# Nanobody recognition of a prophage regulatory protein

Target, a prophage regulatory protein from Alphaproteobacteria: MQILMKTPDVCAATGMKRPTLYEHMAKGLFPRPIKLGPKLATWPQAEVARMNAARIAGKDEEEIKALVVALTSERKNCV

Starting nanobody: QVQLVETGGGLVQAGGSLRLSCAASGRGFDLLIMAWFRQAPGTEREFVALIDSDGGTYYADSVKGRFVISRDNDKNMAYLQMNSLKSEDTAIYYCGADPFGGDYESYSPSNVDYWGQGTQVTVSS

In silico complex, binder last:
């Protein structure tokens, strides 16, 4: 079971401010949140870690978009 | 970057109706919580209504039963239908966008990342 991170935690972990995080989600460069009922946007900590690792490794924009698709698809397999 | 433009403001008689529109530019409109705030001269900007990304709506007590917020994700639009208008509804109405959410019971201007320019609504007696 992974920790689900709220927006302030994601911003702190990635170094992005809220407007940048939103722009990345809108461009497919960051996973969209999991809504835990009304008004609570969250992200799996492992997804945030994977995104950070990819950026540290110097992955280009198309590789980042592909990672986002893969991470989102993998959510269906969590038990 | 989201840019927001309000239209539909104007002068209306008490008891009348007016429909405000908010056009959003940019990607990811379906991620946004869309909100309306208003500000009368000499007061702070106050929450009026919001509609979240899933279509849930929340209203200030002063407008419940009179105002209806809606959205059209295909057109990147949010709307505020204002019915049974009263003189105390006179204000500049602002469209706001909030991509992340929060506690809607204490929803405030600090929750909003992007603002429109505002549109004047004047309710005459």
């Amino acid at each position: 079971m992974q920790i689900l991170m709220k927006t302030p935690d994601v911003c702190a972990a990635t170094g992005m401010k809220r407007p940048t995080l939103y722009e990345h989600m809108a461009k497919g460069l960051f996973p969209r949140p999991i809504k835990l009922g009304p008004k609570l946007a969250t992200w799996p900590q492992a997804e945030v870690a994977r995104m950070n690792a990819a950026r540290i490794a110097g992955k280009d924009e198309e590789e980042i978009k592909a990672l986002v698709v893969a991470l989102t698809s993998e959510r269906k397999n969590c038990v | 970057q989201v840019q927001l433009v309000e239209t539909g403001g104007g002068l209306v008689q008490a008891g009348g109706s007016l429909r405000l529109s908010c056009a959003a530019s940019g990607r990811g409109f379906d991620l946004l919580i869309m909100a309306w705030f208003r500000q009368a001269p000499g007061t702070e900007r106050e929450f009026v209504a919001l509609i979240d990304s899933d279509g849930g709506t929340y209203y200030a007590d002063s407008v419940k039963g009179r105002f209806v917020i809606s959205r059209d994700n295909d057109k990147n639009m949010a709307y505020l239908q204002m019915n049974s208008l009263k003189s105390e509804d006179t204000a500049i109405y602002y469209c706001g966008a909030d991509p992340f959410g929060g506690d809607y019971e204490s929803y405030s201007p600090s929750n909003v990342d992007y603002w429109g320019q505002g549109t004047q609504v004047t309710v005459s007696s």

The site combined a helical face (R18, L21, Y22, M25, A26), neighboring T7 and W43, and a stretch of loop and strand from R32 to A41, rich in basic side chains. All structures and binding changes were computed by prediction, and none was measured.

Numbering runs sequentially along each chain, without an antibody scheme. Mutated positions belong to the binder, and contact partners such as Y22 belong to the target. The baseline is the best design so far.

## Trial 1

The mutations were S to W at position 53 and D to W at position 54, in CDR2. The serine had hydrogen-bonded to target K35, and the aspartate had no steady partner. The pair appeared beneficial to predicted binding and became the baseline. The first tryptophan lay against K35 and P38 through A41, the second against K35 and G37. Broad rings probably suited the exposed backbone and lysine stems there.

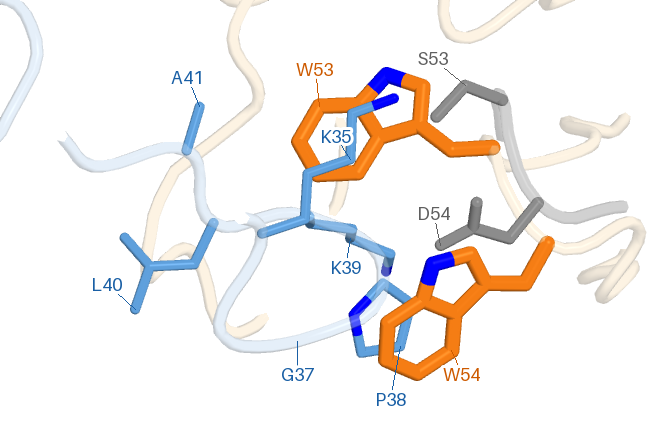
S to W at 53 and D to W at 54 near target K35 and G37 through A41, with old side chains gray, new ones orange and target residues blue. Each close-up shows one of several predicted models, with close polar atoms joined by dashes; the description keeps to bonds found in a majority of the models.

## Trial 2

This trial combined L to I at position 31, D to L at position 52 and F to I at position 100. The leucine had touched target Y22, M25 and R32, and the aspartate P38. The phenylalanine had nestled among T7, R18, L21, Y22, M25 and W43. The variant was predicted to lose much affinity and was dropped. No reliable complex emerged, though early-branching isoleucine may have fitted poorly.

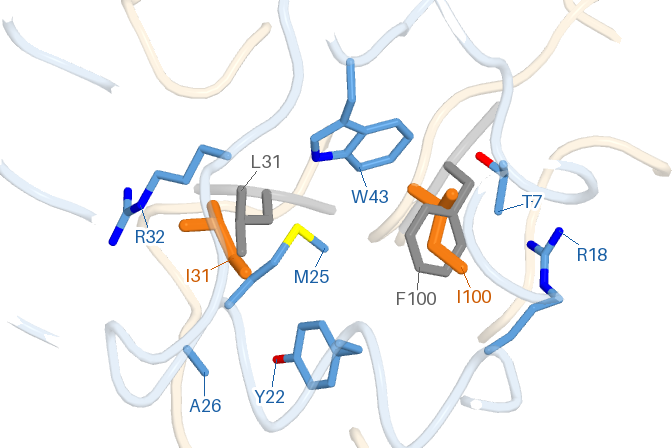
F to I at 100 and L to I at 31 near target Y22, M25 and W43.

## Trial 3

In CDR3, F to Q at position 100 accompanied D to V at position 103. The ring had occupied the largely nonpolar pocket, and the aspartate had paired with target K6. Per the model, the mutations probably impaired recognition severely, and the baseline stood. The placement was uncertain, but burying an amide and removing a salt bridge were both plausible costs.

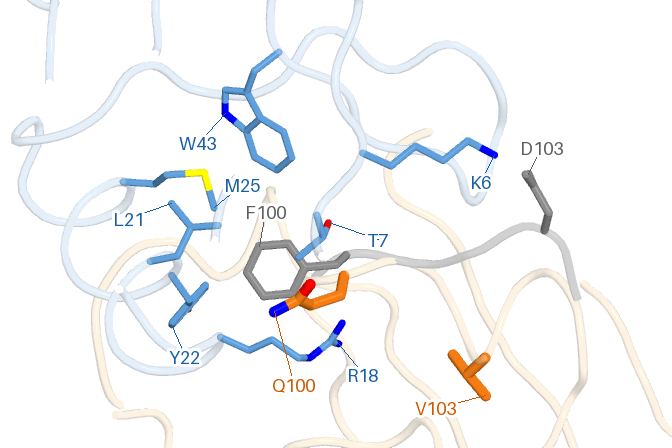
F to Q at 100 and D to V at 103, overlaid on the earlier pose, near target K6 and W43.

## Trial 4

D to Y at position 52 came with D to W at position 113. These aspartates had touched target P38 and formed a salt bridge with R18, respectively. The pair appeared highly detrimental to predicted binding and was discarded. No dependable arrangement was found; added bulk or lost charge pairing could have been responsible.

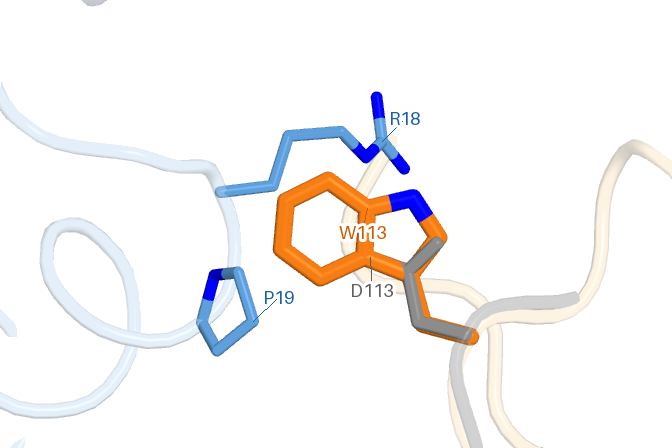
D to W at 113, overlaid on the earlier pose, near target R18 and P19.

## Trial 5

The mutations were G to E at position 28 and P to V at position 99. Both old residues had met target Y22, the glycine through a backbone hydrogen bond. The variant was expected to keep roughly the same affinity and was not adopted. Glutamate reached Y22, M25 and A26 and paired with R32, while valine's backbone bonded to R18. Losses elsewhere, including binder L31 against Y22, may have offset these gains.

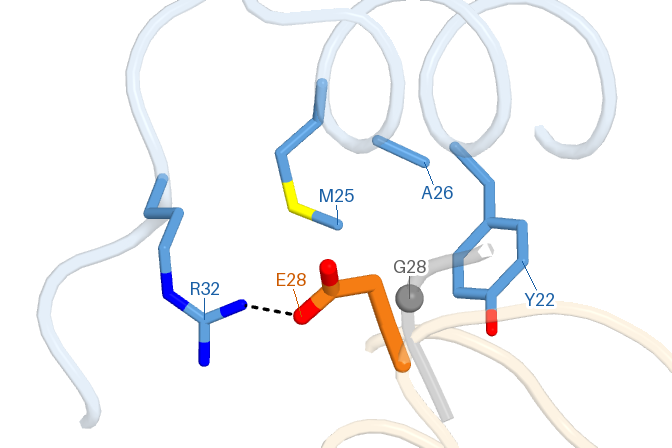
G to E at 28 near target Y22, M25, A26 and R32.

## Trial 6

This trial joined L to Y at position 50, F to L at position 100 and S to Y at position 106. The leucine had grazed target K39, the phenylalanine had filled the pocket, and the serine had no regular contact. Per the model, the set probably enhanced recognition greatly, and it became the baseline.

Tyrosine 50 rested on K39, leucine 100 kept the pocket contacts except R18, and tyrosine 106 stayed free. Binder D30 also gained a salt bridge to K35. A smaller pocket residue may have let the loops settle, although no mutation could be credited alone.

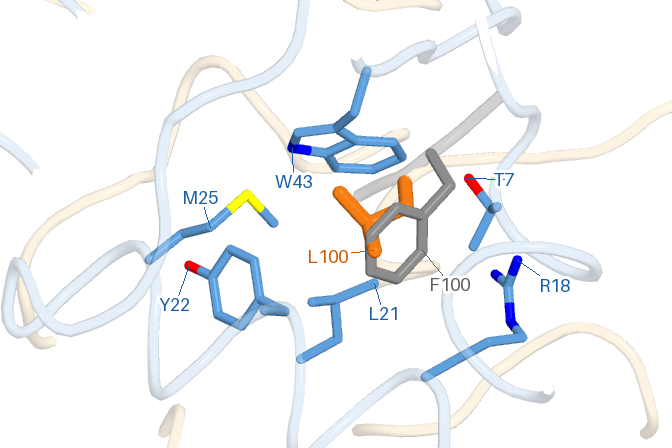
F to L at 100 among target T7, R18, L21, Y22, M25 and W43.

## Trial 7

G to L at position 28 accompanied P to F at position 99. The glycine's backbone had bonded to target Y22, while the proline had touched Y22 and bonded through its backbone to R18. The pair appeared beneficial to predicted binding and was carried forward. Leucine covered Y22, M25 and A26; phenylalanine kept the R18 bond and covered Y22 and M25. They probably shielded this nonpolar face better, even as binder L31 and L32 withdrew from it.

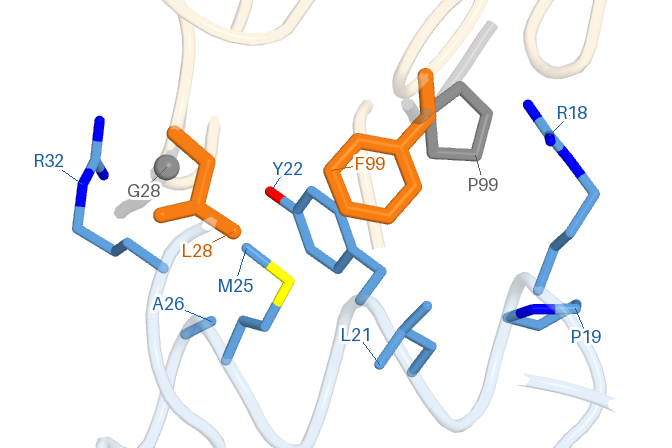
P to F at 99 and G to L at 28 near target Y22, M25 and A26.

## Trial 8

The mutations were Y to E at position 50 and D to E at position 113. In this baseline the tyrosine only brushed target K39, and the aspartate paired with R18. The variant was predicted to lose considerable affinity and was set aside. Yet the glutamates formed salt bridges with K39 and R18, so the contacts left the loss unexplained. Exposed ion pairs often barely repay the cost of shedding water.

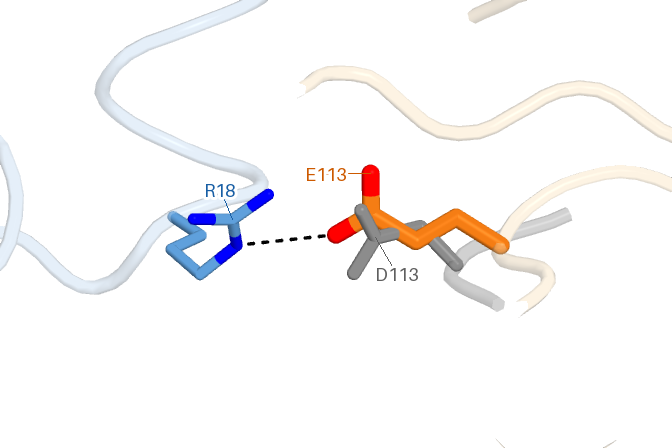
D to E at 113 beside target R18.

## Trial 9

L to Y at position 31 came with L to E at position 100. The former leucine had touched target R32 and P33, the latter T7, A41 and W43. Per the model, the pair probably weakened recognition sharply, and it was not kept. There was no trustworthy pose, but a carboxylate in a nonpolar pocket was a likely liability.

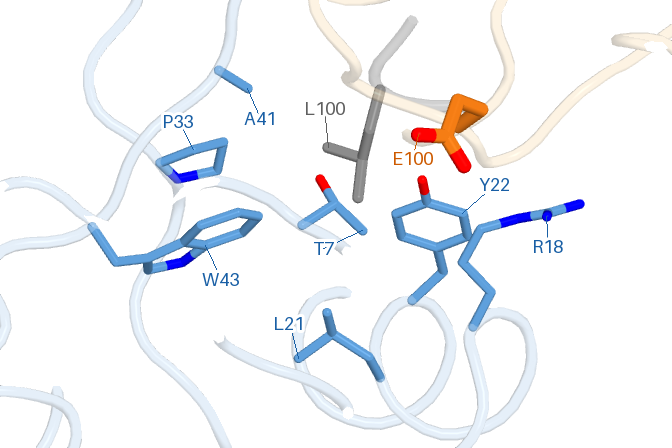
L to E at 100 near target T7, A41 and W43.

## Trial 10

This trial paired R to Y at position 27 with F to Y at position 99. The arginine's backbone had bonded to target Y22, and the phenylalanine had covered Y22 and M25. The mutations appeared strongly detrimental to predicted binding, leaving the baseline unchanged. Tyrosine 27 kept the bond and touched A26, while tyrosine 99 left M25 for R18 and P19. Its hydroxyl may have steered the ring off the nonpolar patch.

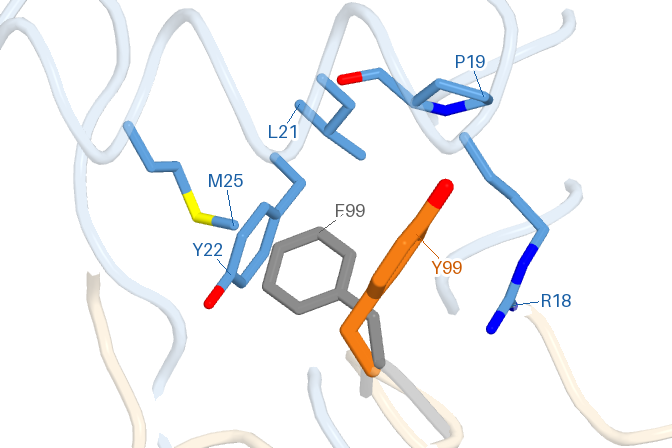
F to Y at 99 near target R18, P19, Y22 and M25.

## Trial 11

L to A at position 28 accompanied D to Y at position 103. The leucine had covered target Y22, M25 and A26, and the aspartate had paired with K6. The variant was expected to lose much affinity and was dropped. Its placement was unresolved; reduced helix coverage or the missing charge could have contributed.

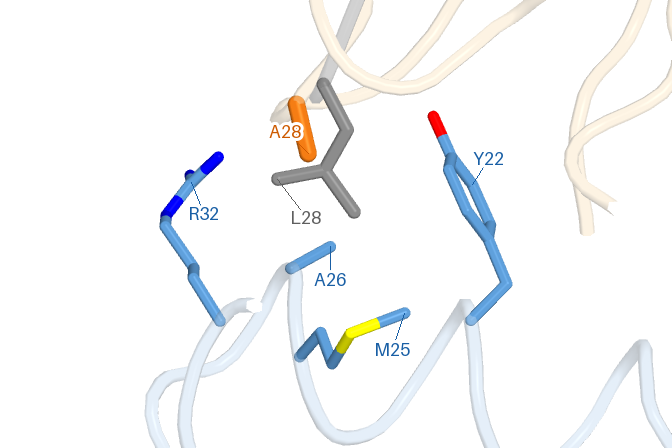
L to A at 28 near target Y22, M25 and A26.

## Trial 12

In CDR1, D to F at position 30 came with I to A at position 33. The aspartate had bridged target R32 and K35, and the isoleucine had leaned on K39. Per the model, the pair probably impaired recognition badly, and the baseline remained. No credible complex formed, perhaps because two basic residues lost their shared acidic partner.

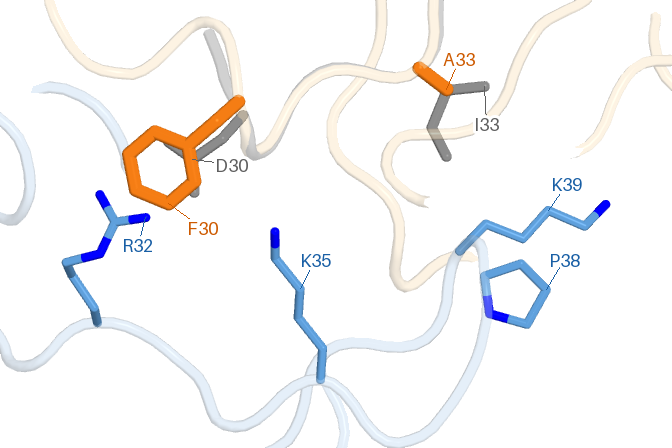
D to F at 30 and I to A at 33, overlaid on the earlier pose, near target R32, K35 and K39.

## Trial 13

W to D at position 54 and L to F at position 100 restored two starting residues. The tryptophan had touched target K35, G37 and P38, the leucine T7, A41 and W43. The reversions appeared very detrimental to predicted binding and were discarded. The pose was uncertain. Both residues had been tolerated originally, so the remodelled interface may have come to depend on one or both replacements.

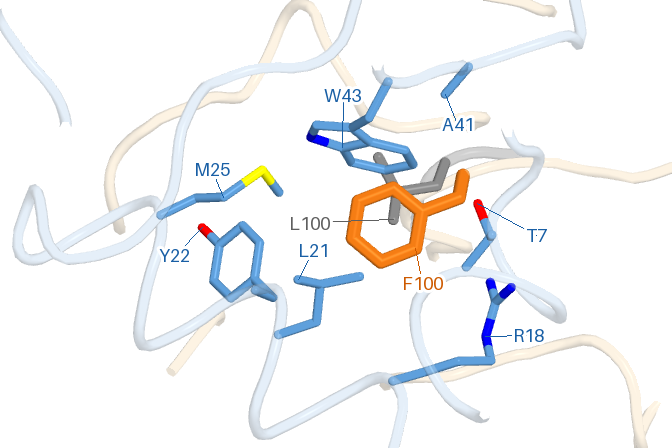
L to F at 100 near target T7, A41 and W43.

## Trial 14

The mutations were R to N at position 27 and V to I at position 112. The arginine had bonded through its backbone to target Y22, and the valine had no lasting contact. The variant was predicted to gain affinity and became the baseline. Asparagine touched A26 and hydrogen-bonded to its backbone, isoleucine made no steady contact, and binder G102 gained a bond to K39. A short neutral amide may have suited the helix end better than a long cation.

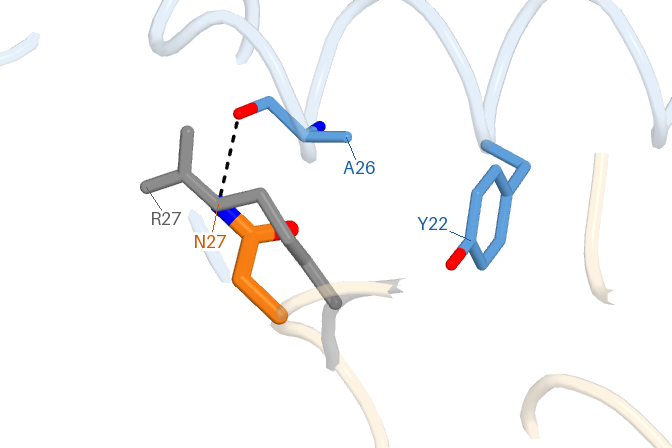
R to N at 27 near target Y22 and A26.

## Trial 15

I to V at position 33 accompanied L to Y at position 100. The isoleucine had touched target K39, the leucine T7, L21, A41 and W43. Per the model, the pair probably impaired recognition greatly, and it was not retained. Valine still met K39, but tyrosine lay against T7, P8 and R18, and binder F99 and G102 lost backbone bonds. The larger, more polar ring seemingly left the pocket and disturbed CDR3.

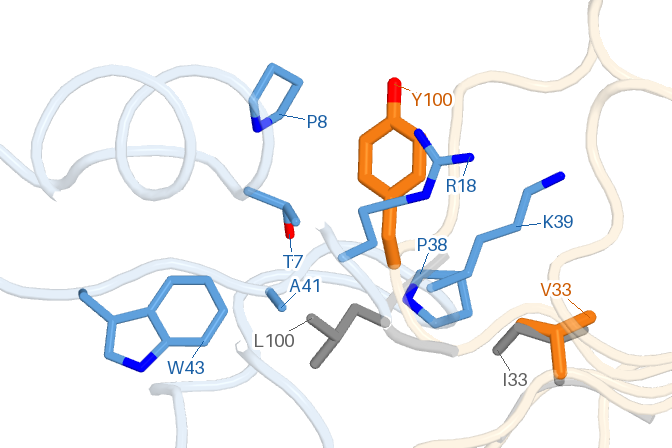
L to Y at 100 and I to V at 33 near target T7, R18, K39 and W43.

## Trial 16

This trial combined L to F at position 28 with I to Y at position 33. The leucine had rested on target Y22, M25 and A26, the isoleucine on K39. The pair appeared severely detrimental to predicted binding and was set aside. Without a reliable structure, crowding by either ring remained conjecture.

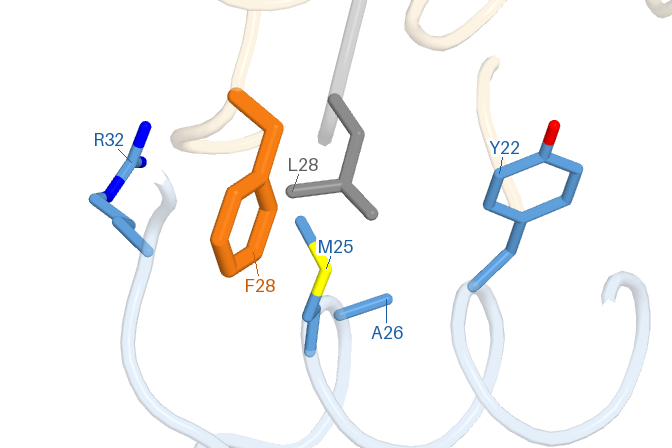
L to F at 28 near target Y22, M25 and A26.

## Trial 17

The mutations were G to R at position 26, Y to V at position 50 and Y to H at position 104. The first two residues had skimmed target Y22 and K39, respectively, and the third's backbone had bonded to K39. The variant was expected to lose substantial affinity, so the baseline stood. Arginine and valine found no steady partners, histidine hardly reached K39, and binder N27 and G102 each lost a hydrogen bond. Binder Y106 moved against K39, apparently without compensating.

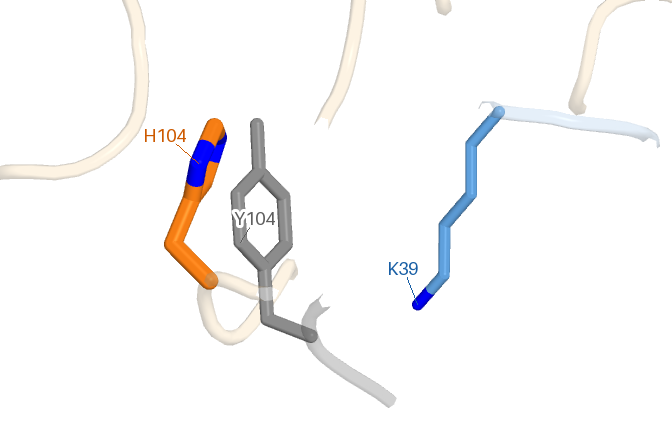
Y to H at 104 beside target K39.

## Trial 18

L to V at position 28 came with Y to P at position 50. The leucine had covered target Y22, M25 and A26, and the tyrosine had lightly touched K39. Per the model, the pair probably harmed recognition considerably, and it was dropped. Valine kept the same partners, proline had none, and binder W53 and G102 lost bonds to P38 and K39. Proline may have distorted the strand supporting CDR2.

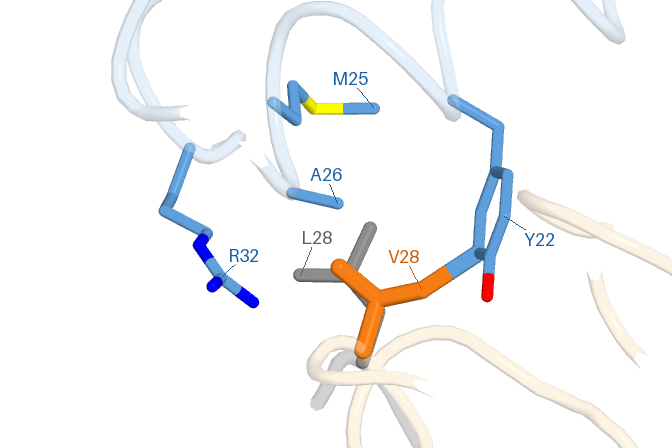
L to V at 28 near target Y22, M25 and A26.

## What the target wanted

The best design came from trial 14 and included the mutations of trials 1, 6 and 7. It had a confidently modelled interface and far better predicted binding than the start.

Final nanobody: QVQLVETGGGLVQAGGSLRLSCAASGNLFDLLIMAWFRQAPGTEREFVAYIDWWGGTYYADSVKGRFVISRDNDKNMAYLQMNSLKSEDTAIYYCGADFLGGDYEYYSPSNIDYWGQGTQVTVSS

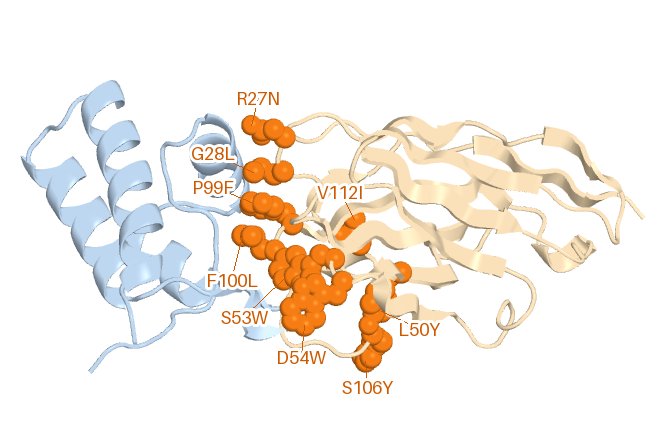
The final complex, with the target pale blue, the binder pale orange and side chains differing from the start as orange spheres.

The predictions favored three nonpolar anchors: leucine 28 and phenylalanine 99 over target Y22 and M25, leucine 100 in the pocket beside W43, and tryptophans 53 and 54 along K35 to A41. Around them, binder D30 paired with R32 and K35, binder D98 and D113 paired with R18, asparagine 27 bonded to A26, and the CDR3 backbone held K39.

They disfavored variants with polar or charged residues at 100, smaller or bulkier replacements for leucine 28, substitutions for isoleucine 33 or tyrosine 50, or loss of the aspartates at 30, 103 or 113. Because mutations always came in groups, these preferences were inferences. Well-fitted nonpolar side chains were favored overall, whereas extra salt bridges did not by themselves ensure better predicted binding.